Engineer: The starting design is an antibody Fv: VH: EVQLVQSGAEVKKPGSSVKVSCKASGGTSIFYTDSWVRQAPGQGLEWMGGIIPIFGIINYAQKFQGRVTITADESTSTAYMELSSLRSEDTAVYYCARSDNVLALLDSWGQGTLVTVSS VL: NFMLTQPHSVSESPGKTVTISCTRSSGSIDKVFIYWYQQRPGSAPTTVIYRDDERPSGVPDRFSGSIDSSSNSASLTISGLKTEDEADYYCQSEDLSTNVLVFGGGTKLTVL

Its target is a fungal DUF1748-domain-containing protein: MFKMIGRLAHISFDLVLISGFLAGVKRTTGITPNLDSIENKDVQYYATKYLNLGESVFDNTAAFLGNSQYFTRK

Folding the sequences together gives this model.
Amino acid sequence: MFKMIGRLAHISFDLVLISGFLAGVKRTTGITPNLDSIENKDVQYYATKYLNLGESVFDNTAAFLGNSQYFTRK
Amino acid sequence: EVQLVQSGAEVKKPGSSVKVSCKASGGTSIFYTDSWVRQAPGQGLEWMGGIIPIFGIINYAQKFQGRVTITADESTSTAYMELSSLRSEDTAVYYCARSDNVLALLDSWGQGTLVTVSS
Amino acid sequence: NFMLTQPHSVSESPGKTVTISCTRSSGSIDKVFIYWYQQRPGSAPTTVIYRDDERPSGVPDRFSGSIDSSSNSASLTISGLKTEDEADYYCQSEDLSTNVLVFGGGTKLTVL
């Protein structure tokens, strides 16, 4: 039981990290998943929400680290 | 199935602040969004902002940016909205509303809290 | 940012059909969902249509929603009008880029 909960927590964390990484890829290269090719409106909508979560994670991470003495802007 | 109960009506003077609470019961999802919506007398609904507690994400409508603070206390299942620098045009009924699945649908509404701003 | 424009008021006789429009000023309405709320005097809003055209449990099937891609608009249609349908109606959607929610200006339905 507790091992299964730990695996779900790891999977959820990984999914959040992937969305943030994709945000970083988009910002540095302009490359982002082609959501316009998705014909199912529900799938297209939720995929957009997932990528937007990654953008929020990216911004919150940058704001948090930008206020830390352990990080600097280059 | 989610019930939202708000704090009682308040009368405030211009320049002061108000903090309205919204206590939730009966919810089962942790992926909910709590929004605050106001309605001035005889006017339409106006979204003020919202919070997604599990992700710590807060969004404000541009009109209220800088004056509104939205917080949540998950241990008490209570959301809060504080509006500062009150003016007479802030007189309105303030609603909390909940979306169960990080969606734009506001499917549960509180009873509303009348905030009157007068000299 | 965008606006959702609704007529200020509509009226119709009992038993007839009324349609309330909701036009999105920018961005494609096809990429988001439209929600419709009913608000009776002195009460909090309640949902009558979600995800463009779906009815919550307990909402009569005479309420329907639709999307017109060519005009970038949504419509709430109420058939078989009853006097209890007299209320204010709001459409609502989101700005996917900012996660801001936007309400239409509201439409007062009068049943004469």

How does it sit?

Analyst: The structures are modeled, so every effect on binding is a prediction rather than a measurement. Numbering runs sequentially along each chain.

The light chain makes most of the contacts. Its F33 and L96 lie against target Y45, while its K31, D52 and E94 form salt bridges with target D36, K41 and K49, respectively. Heavy-chain F55, I57 and L103 meet target L53, S56 and Y46.

Engineer: The first trial pairs heavy-chain F55Y with light-chain L96E. The phenylalanine touches target L53; the leucine touches target Y45 and T48, with a backbone hydrogen bond to N52. Is the pair likely to harm binding?

Analyst: Yes, likely harmful, and no reliable pose emerges. Added polarity may suit these packing sites poorly, but either mutation could be responsible.

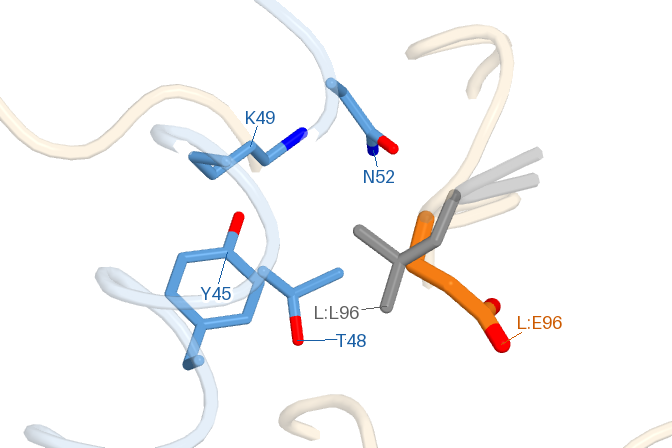
Light-chain L96E near target Y45, T48, K49 and N52, with the old side chain gray, the new one orange and target residues blue. The close-ups each come from a single predicted structure, whose polar contacts are dashed; the discussion ignores those that don't recur across predictions.

Engineer: Heavy-chain L103, in CDR-H3, rests on target Y46. Tell me what L103E does to affinity.

Analyst: It raises predicted affinity. Glutamate hydrogen-bonds to target Y46, whose hydroxyl probably favors an acceptor that leucine cannot offer. This variant becomes the parent sequence, the best so far and the base for further mutations.

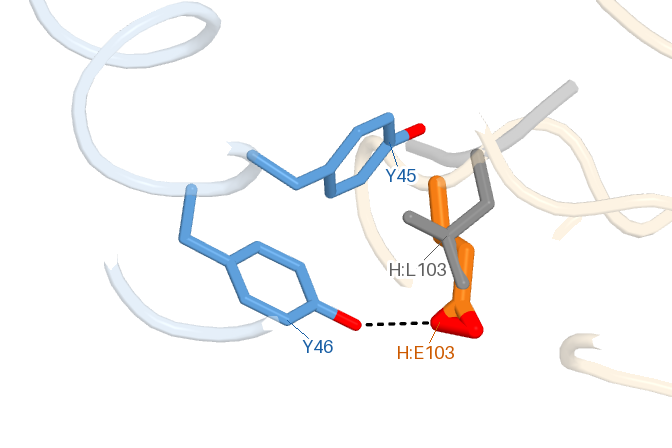
Heavy-chain L103E beside target Y45 and Y46.

Engineer: Heavy-chain F55 contacts target V16 and L53, while light-chain R51 salt-bridges target D42 and hydrogen-bonds to Y46. Does heavy-chain F55L with light-chain R51L reduce affinity?

Analyst: Yes, predicted affinity falls sharply. The pose is uncertain, but leucine offers less surface than phenylalanine and none of arginine's polar bonding, so both losses may matter.

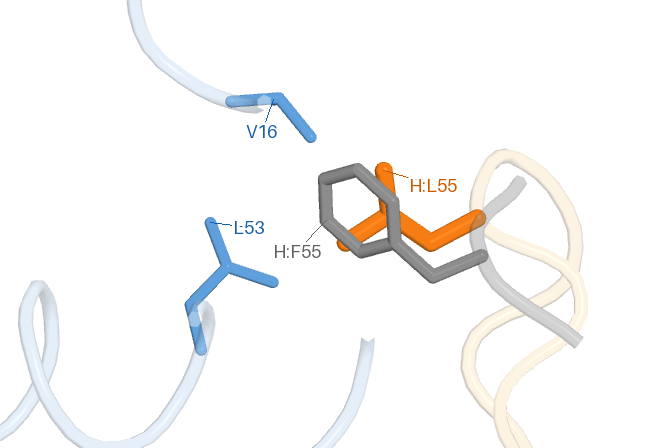
Heavy-chain F55L beside target V16 and L53.

Engineer: Is heavy-chain V102L with light-chain F33Y likely to hurt binding? The valine has a backbone hydrogen bond with target K49, and the phenylalanine lies against target K41, D42 and Y45.

Analyst: No, likely beneficial, and both enter the parent sequence. Leucine keeps the backbone bond. Tyrosine still meets target K41 and Y45 and adds a hydrogen bond to D42, a plausible source of the gain, though its effect is not isolated.

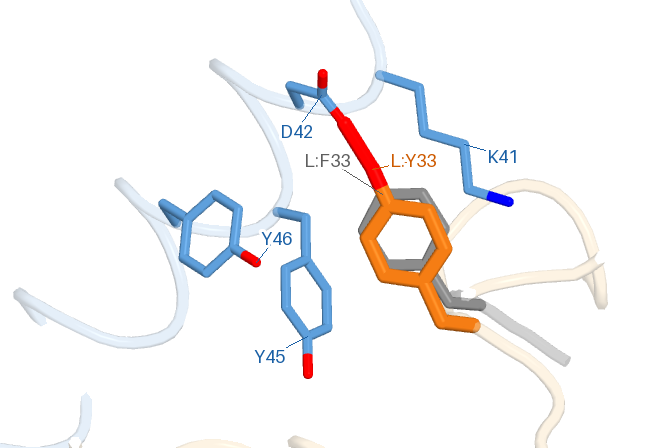
Light-chain F33Y among target K41, D42, Y45 and Y46.

Engineer: Heavy-chain I57 touches target S56, heavy-chain A104 grazes target Y45, and light-chain V32 has a backbone hydrogen bond with target K41. Tell me what heavy-chain I57L/A104V plus light-chain V32W does to affinity.

Analyst: It lowers expected affinity greatly, leaving no dependable pose. The larger valine and tryptophan may crowd the interface, but that is conjecture.

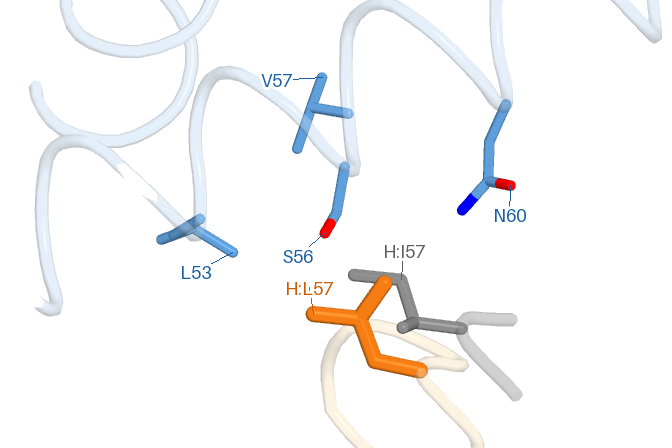
Heavy-chain I57L near target L53, S56, V57 and N60.

Engineer: Heavy-chain F31 only brushes target S12, and heavy-chain N101 has no lasting contact. Does F31N/N101V reduce affinity?

Analyst: No, computed affinity rises, and both are carried forward. The new asparagine stays off the target, while valine reaches target L53, a nonpolar match that may explain the gain. Heavy-chain I57 also picks up target V57, and heavy-chain L102 trades its backbone bond with target K49 for packing.

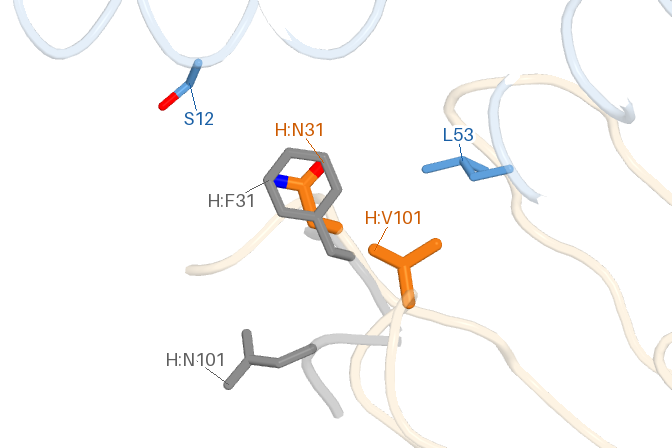
Heavy-chain F31N/N101V with target S12 and L53.

Engineer: Is heavy-chain A104K with light-chain V32W likely to be harmful? The alanine skims target Y45; the valine now rests on that ring and retains its backbone bond with target K41.

Analyst: Yes, likely very harmful to binding, with no trustworthy pose. Crowding near target Y45 is plausible, but both trials containing this tryptophan also enlarge heavy-chain A104, so the cause is unresolved.

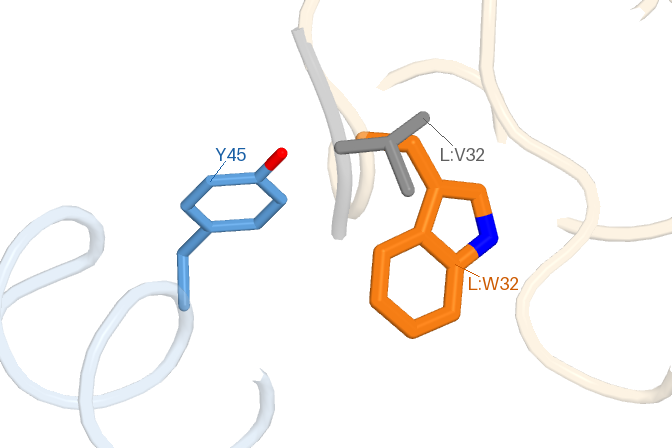
Light-chain V32W near target Y45, with the variant overlaid on the earlier design's pose.

Engineer: Starting from those same valine contacts, tell me what light-chain V32S alone does to affinity.

Analyst: It leaves predicted affinity about unchanged, so valine stays. Serine keeps the backbone bond with target K41 but loses the packing on target Y45, which suggests that this packing is dispensable.

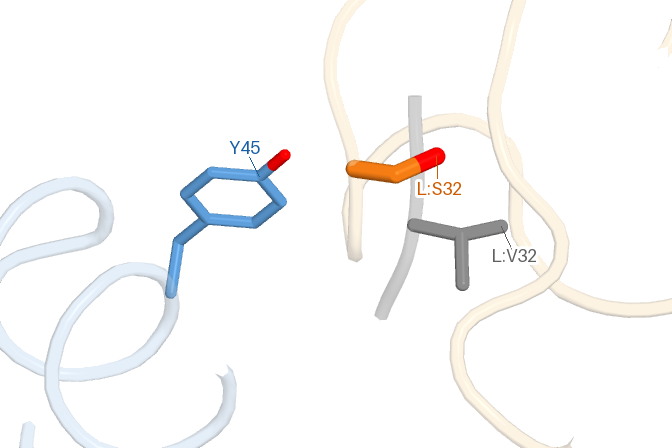
Light-chain V32S beside target Y45.

Engineer: Light-chain P56, in CDR-L2, makes no consistent target contact. Does P56A reduce affinity?

Analyst: No, modeled affinity stays much as it is. Alanine does not engage the target either, which probably explains why. The parent sequence keeps proline.

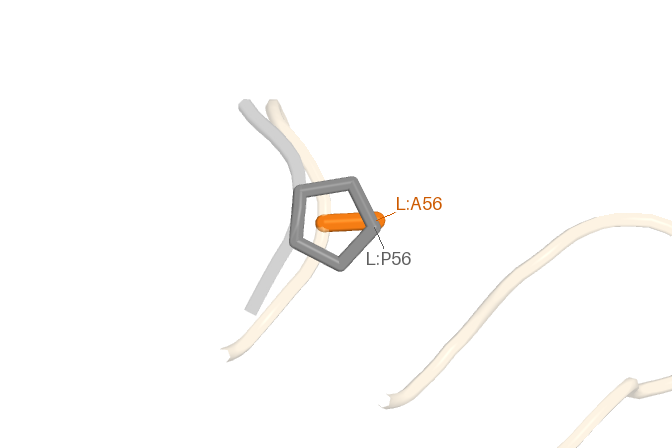
Light-chain P56A, with the old binder overlaid on the new pose and no target residue close enough to draw.

Engineer: Heavy-chain I52 grazes target L53, and heavy-chain L102 lies against target K49 and L53. Is I52T/L102V likely to harm binding?

Analyst: Yes, likely harmful. Threonine holds no contact, valine meets target A9 and I11 instead, and heavy-chain I57 loses target V57. The shorter side chains may cover the target helix less well.

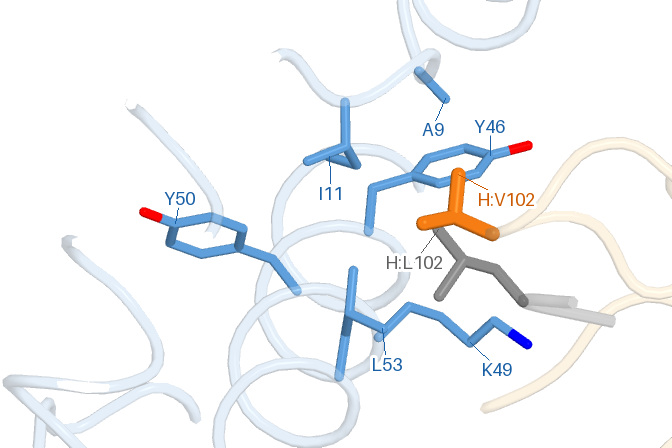
Heavy-chain L102V among target A9, I11, K49 and L53.

Engineer: Tell me what heavy-chain N31F/V101I with light-chain N99D does to affinity. Beforehand, heavy-chain N31 is unengaged, heavy-chain V101 touches target L53, and light-chain N99 brushes target N52 and S56.

Analyst: It raises predicted affinity, and all three join the parent sequence. Isoleucine keeps target L53, and aspartate makes only glancing contacts. Phenylalanine, previously marginal here, now covers target I11, S12 and F13. Heavy-chain I30, I54 and F55 also gather on target F13, with F55 leaving target L53. This hydrophobic cluster probably helps, though no single mutation can be credited.

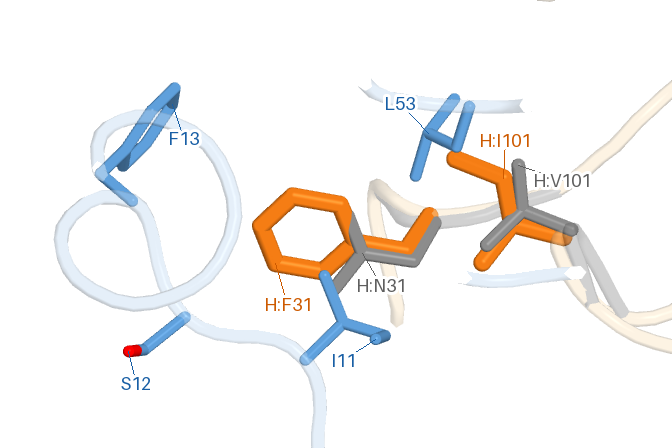
Heavy-chain N31F/V101I near target I11, S12, F13 and L53, with the old binder overlaid on the new pose.

Engineer: Heavy-chain L102 now spans target I11, K49 and L53. Light-chain L96 touches target Y45 and K49, with a backbone bond to N52. Does heavy-chain L102V plus light-chain L96Q reduce affinity?

Analyst: Yes, the predicted drop is large. Valine packs only against target Y46, glutamine keeps only the backbone bond, and heavy-chain I30 loses target F13. Giving up both leucines' nonpolar contacts is the likely cost.

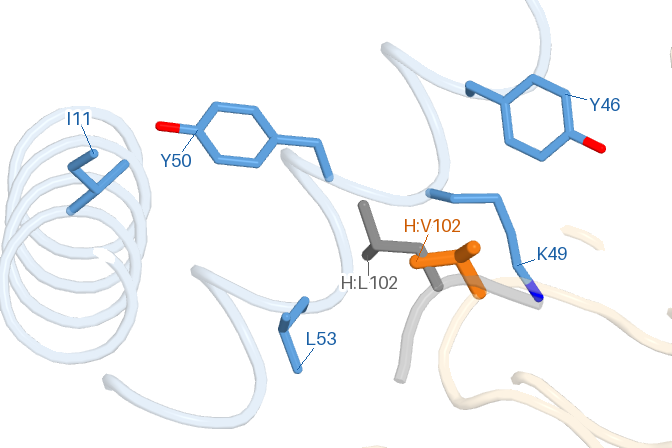
Heavy-chain L102V among target I11, Y46, K49 and L53.

Engineer: Is heavy-chain F31V/L102E likely to hurt binding? The phenylalanine covers target I11, S12 and F13, and the leucine meets target I11, K49 and L53.

Analyst: Yes, likely very harmful. Valine has no stable contact, and heavy-chain I30, I54 and F55 all leave target F13. Glutamate lies against target Y46 without forming a salt bridge to K49. Together, the mutations appear to dismantle the hydrophobic cluster.

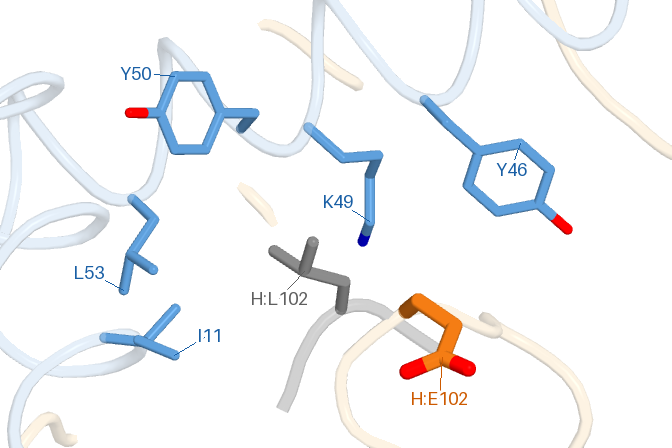
Heavy-chain L102E among target I11, Y46, K49 and L53.

Engineer: Heavy-chain I52 grazes target L53, and heavy-chain D100 has no lasting contact. Tell me what I52V/D100E does to affinity.

Analyst: It leaves predicted affinity about unchanged, and the parent sequence stays as it is. Neither replacement engages the target steadily, which probably explains the tolerance.

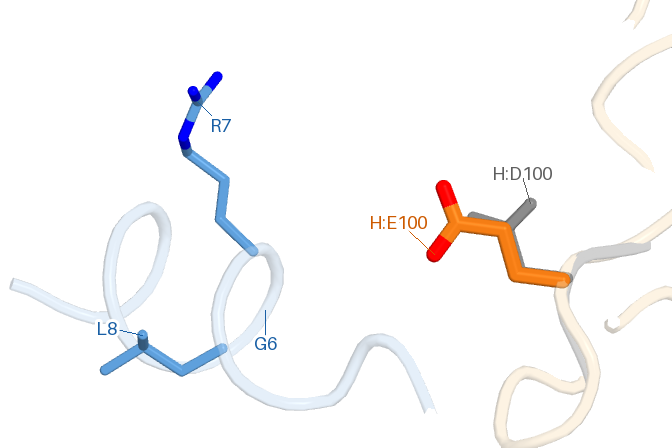
Heavy-chain D100E near target G6, R7 and L8.

Engineer: Heavy-chain L102 sits against target I11, K49 and L53. Does L102W alone reduce affinity?

Analyst: Yes, it reduces computed affinity, so leucine stays. Tryptophan keeps target K49 and L53 and adds Y50, but misses I11. Heavy-chain I30 and F31 lose target F13, and heavy-chain I57 loses target V57. The bulky ring seems to fit at the expense of packing elsewhere.

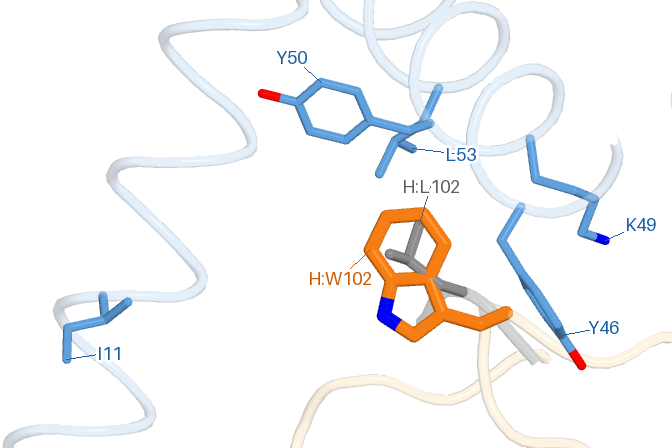
Heavy-chain L102W among target I11, K49, Y50 and L53.

Engineer: Heavy-chain G56 and light-chain V32 have backbone bonds with target N60 and K41, respectively, while heavy-chain E103 packs against and hydrogen-bonds to target Y46. Is heavy-chain G56T/E103Q with light-chain V32Y likely to harm binding?

Analyst: Yes, likely very harmful. Both backbone bonds survive, but glutamine only skims target Y46 and K49, and heavy-chain F55 shifts from target F13 to L53. The lost hydrogen bond may matter, as may the added bulk at the other positions.

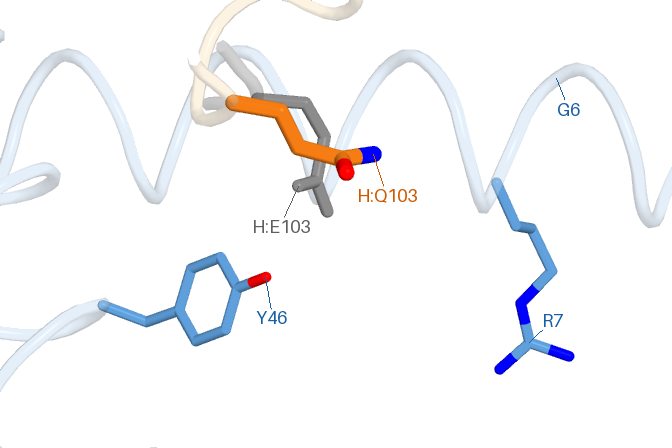
Heavy-chain E103Q near target G6, R7 and Y46.

Engineer: Which design ranks best overall?

Analyst: The one with heavy-chain N101I/V102L/L103E and light-chain F33Y/N99D, predicted to bind far better than the start, with a confidently modeled interface: VH: EVQLVQSGAEVKKPGSSVKVSCKASGGTSIFYTDSWVRQAPGQGLEWMGGIIPIFGIINYAQKFQGRVTITADESTSTAYMELSSLRSEDTAVYYCARSDILEALLDSWGQGTLVTVSS VL: NFMLTQPHSVSESPGKTVTISCTRSSGSIDKVYIYWYQQRPGSAPTTVIYRDDERPSGVPDRFSGSIDSSSNSASLTISGLKTEDEADYYCQSEDLSTDVLVFGGGTKLTVL

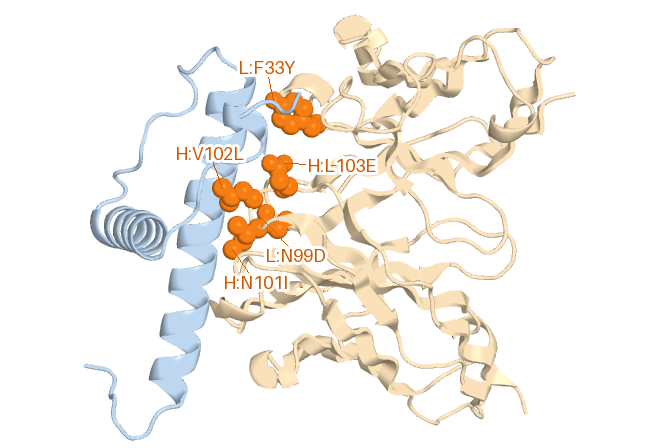
The final complex, with the target pale blue, the binder pale orange and side chains that differ from the start as orange spheres.

Engineer: What does this target want from a binder?

Analyst: The predictions favor hydrophobic packing from the heavy chain: its I30, F31, I54 and F55 around target F13, its I57 on target V57, and its I101 on target L53. Heavy-chain position 102 favors leucine, which links target I11 to K49 and L53.

Around target K41 to K49, they favor polar partners: heavy-chain E103 and light-chain R51 for target Y46, and light-chain Y33, D52 and E94 for target D42, K41 and K49. Light-chain L96 adds nonpolar cover over target Y45.

They argue against tryptophan at heavy-chain 102. Less certainly, because the mutations come in combinations, they disfavor valine or glutamate there, replacing heavy-chain F55, polar residues at light-chain 96, and extra bulk at light-chain 32 or heavy-chain 104.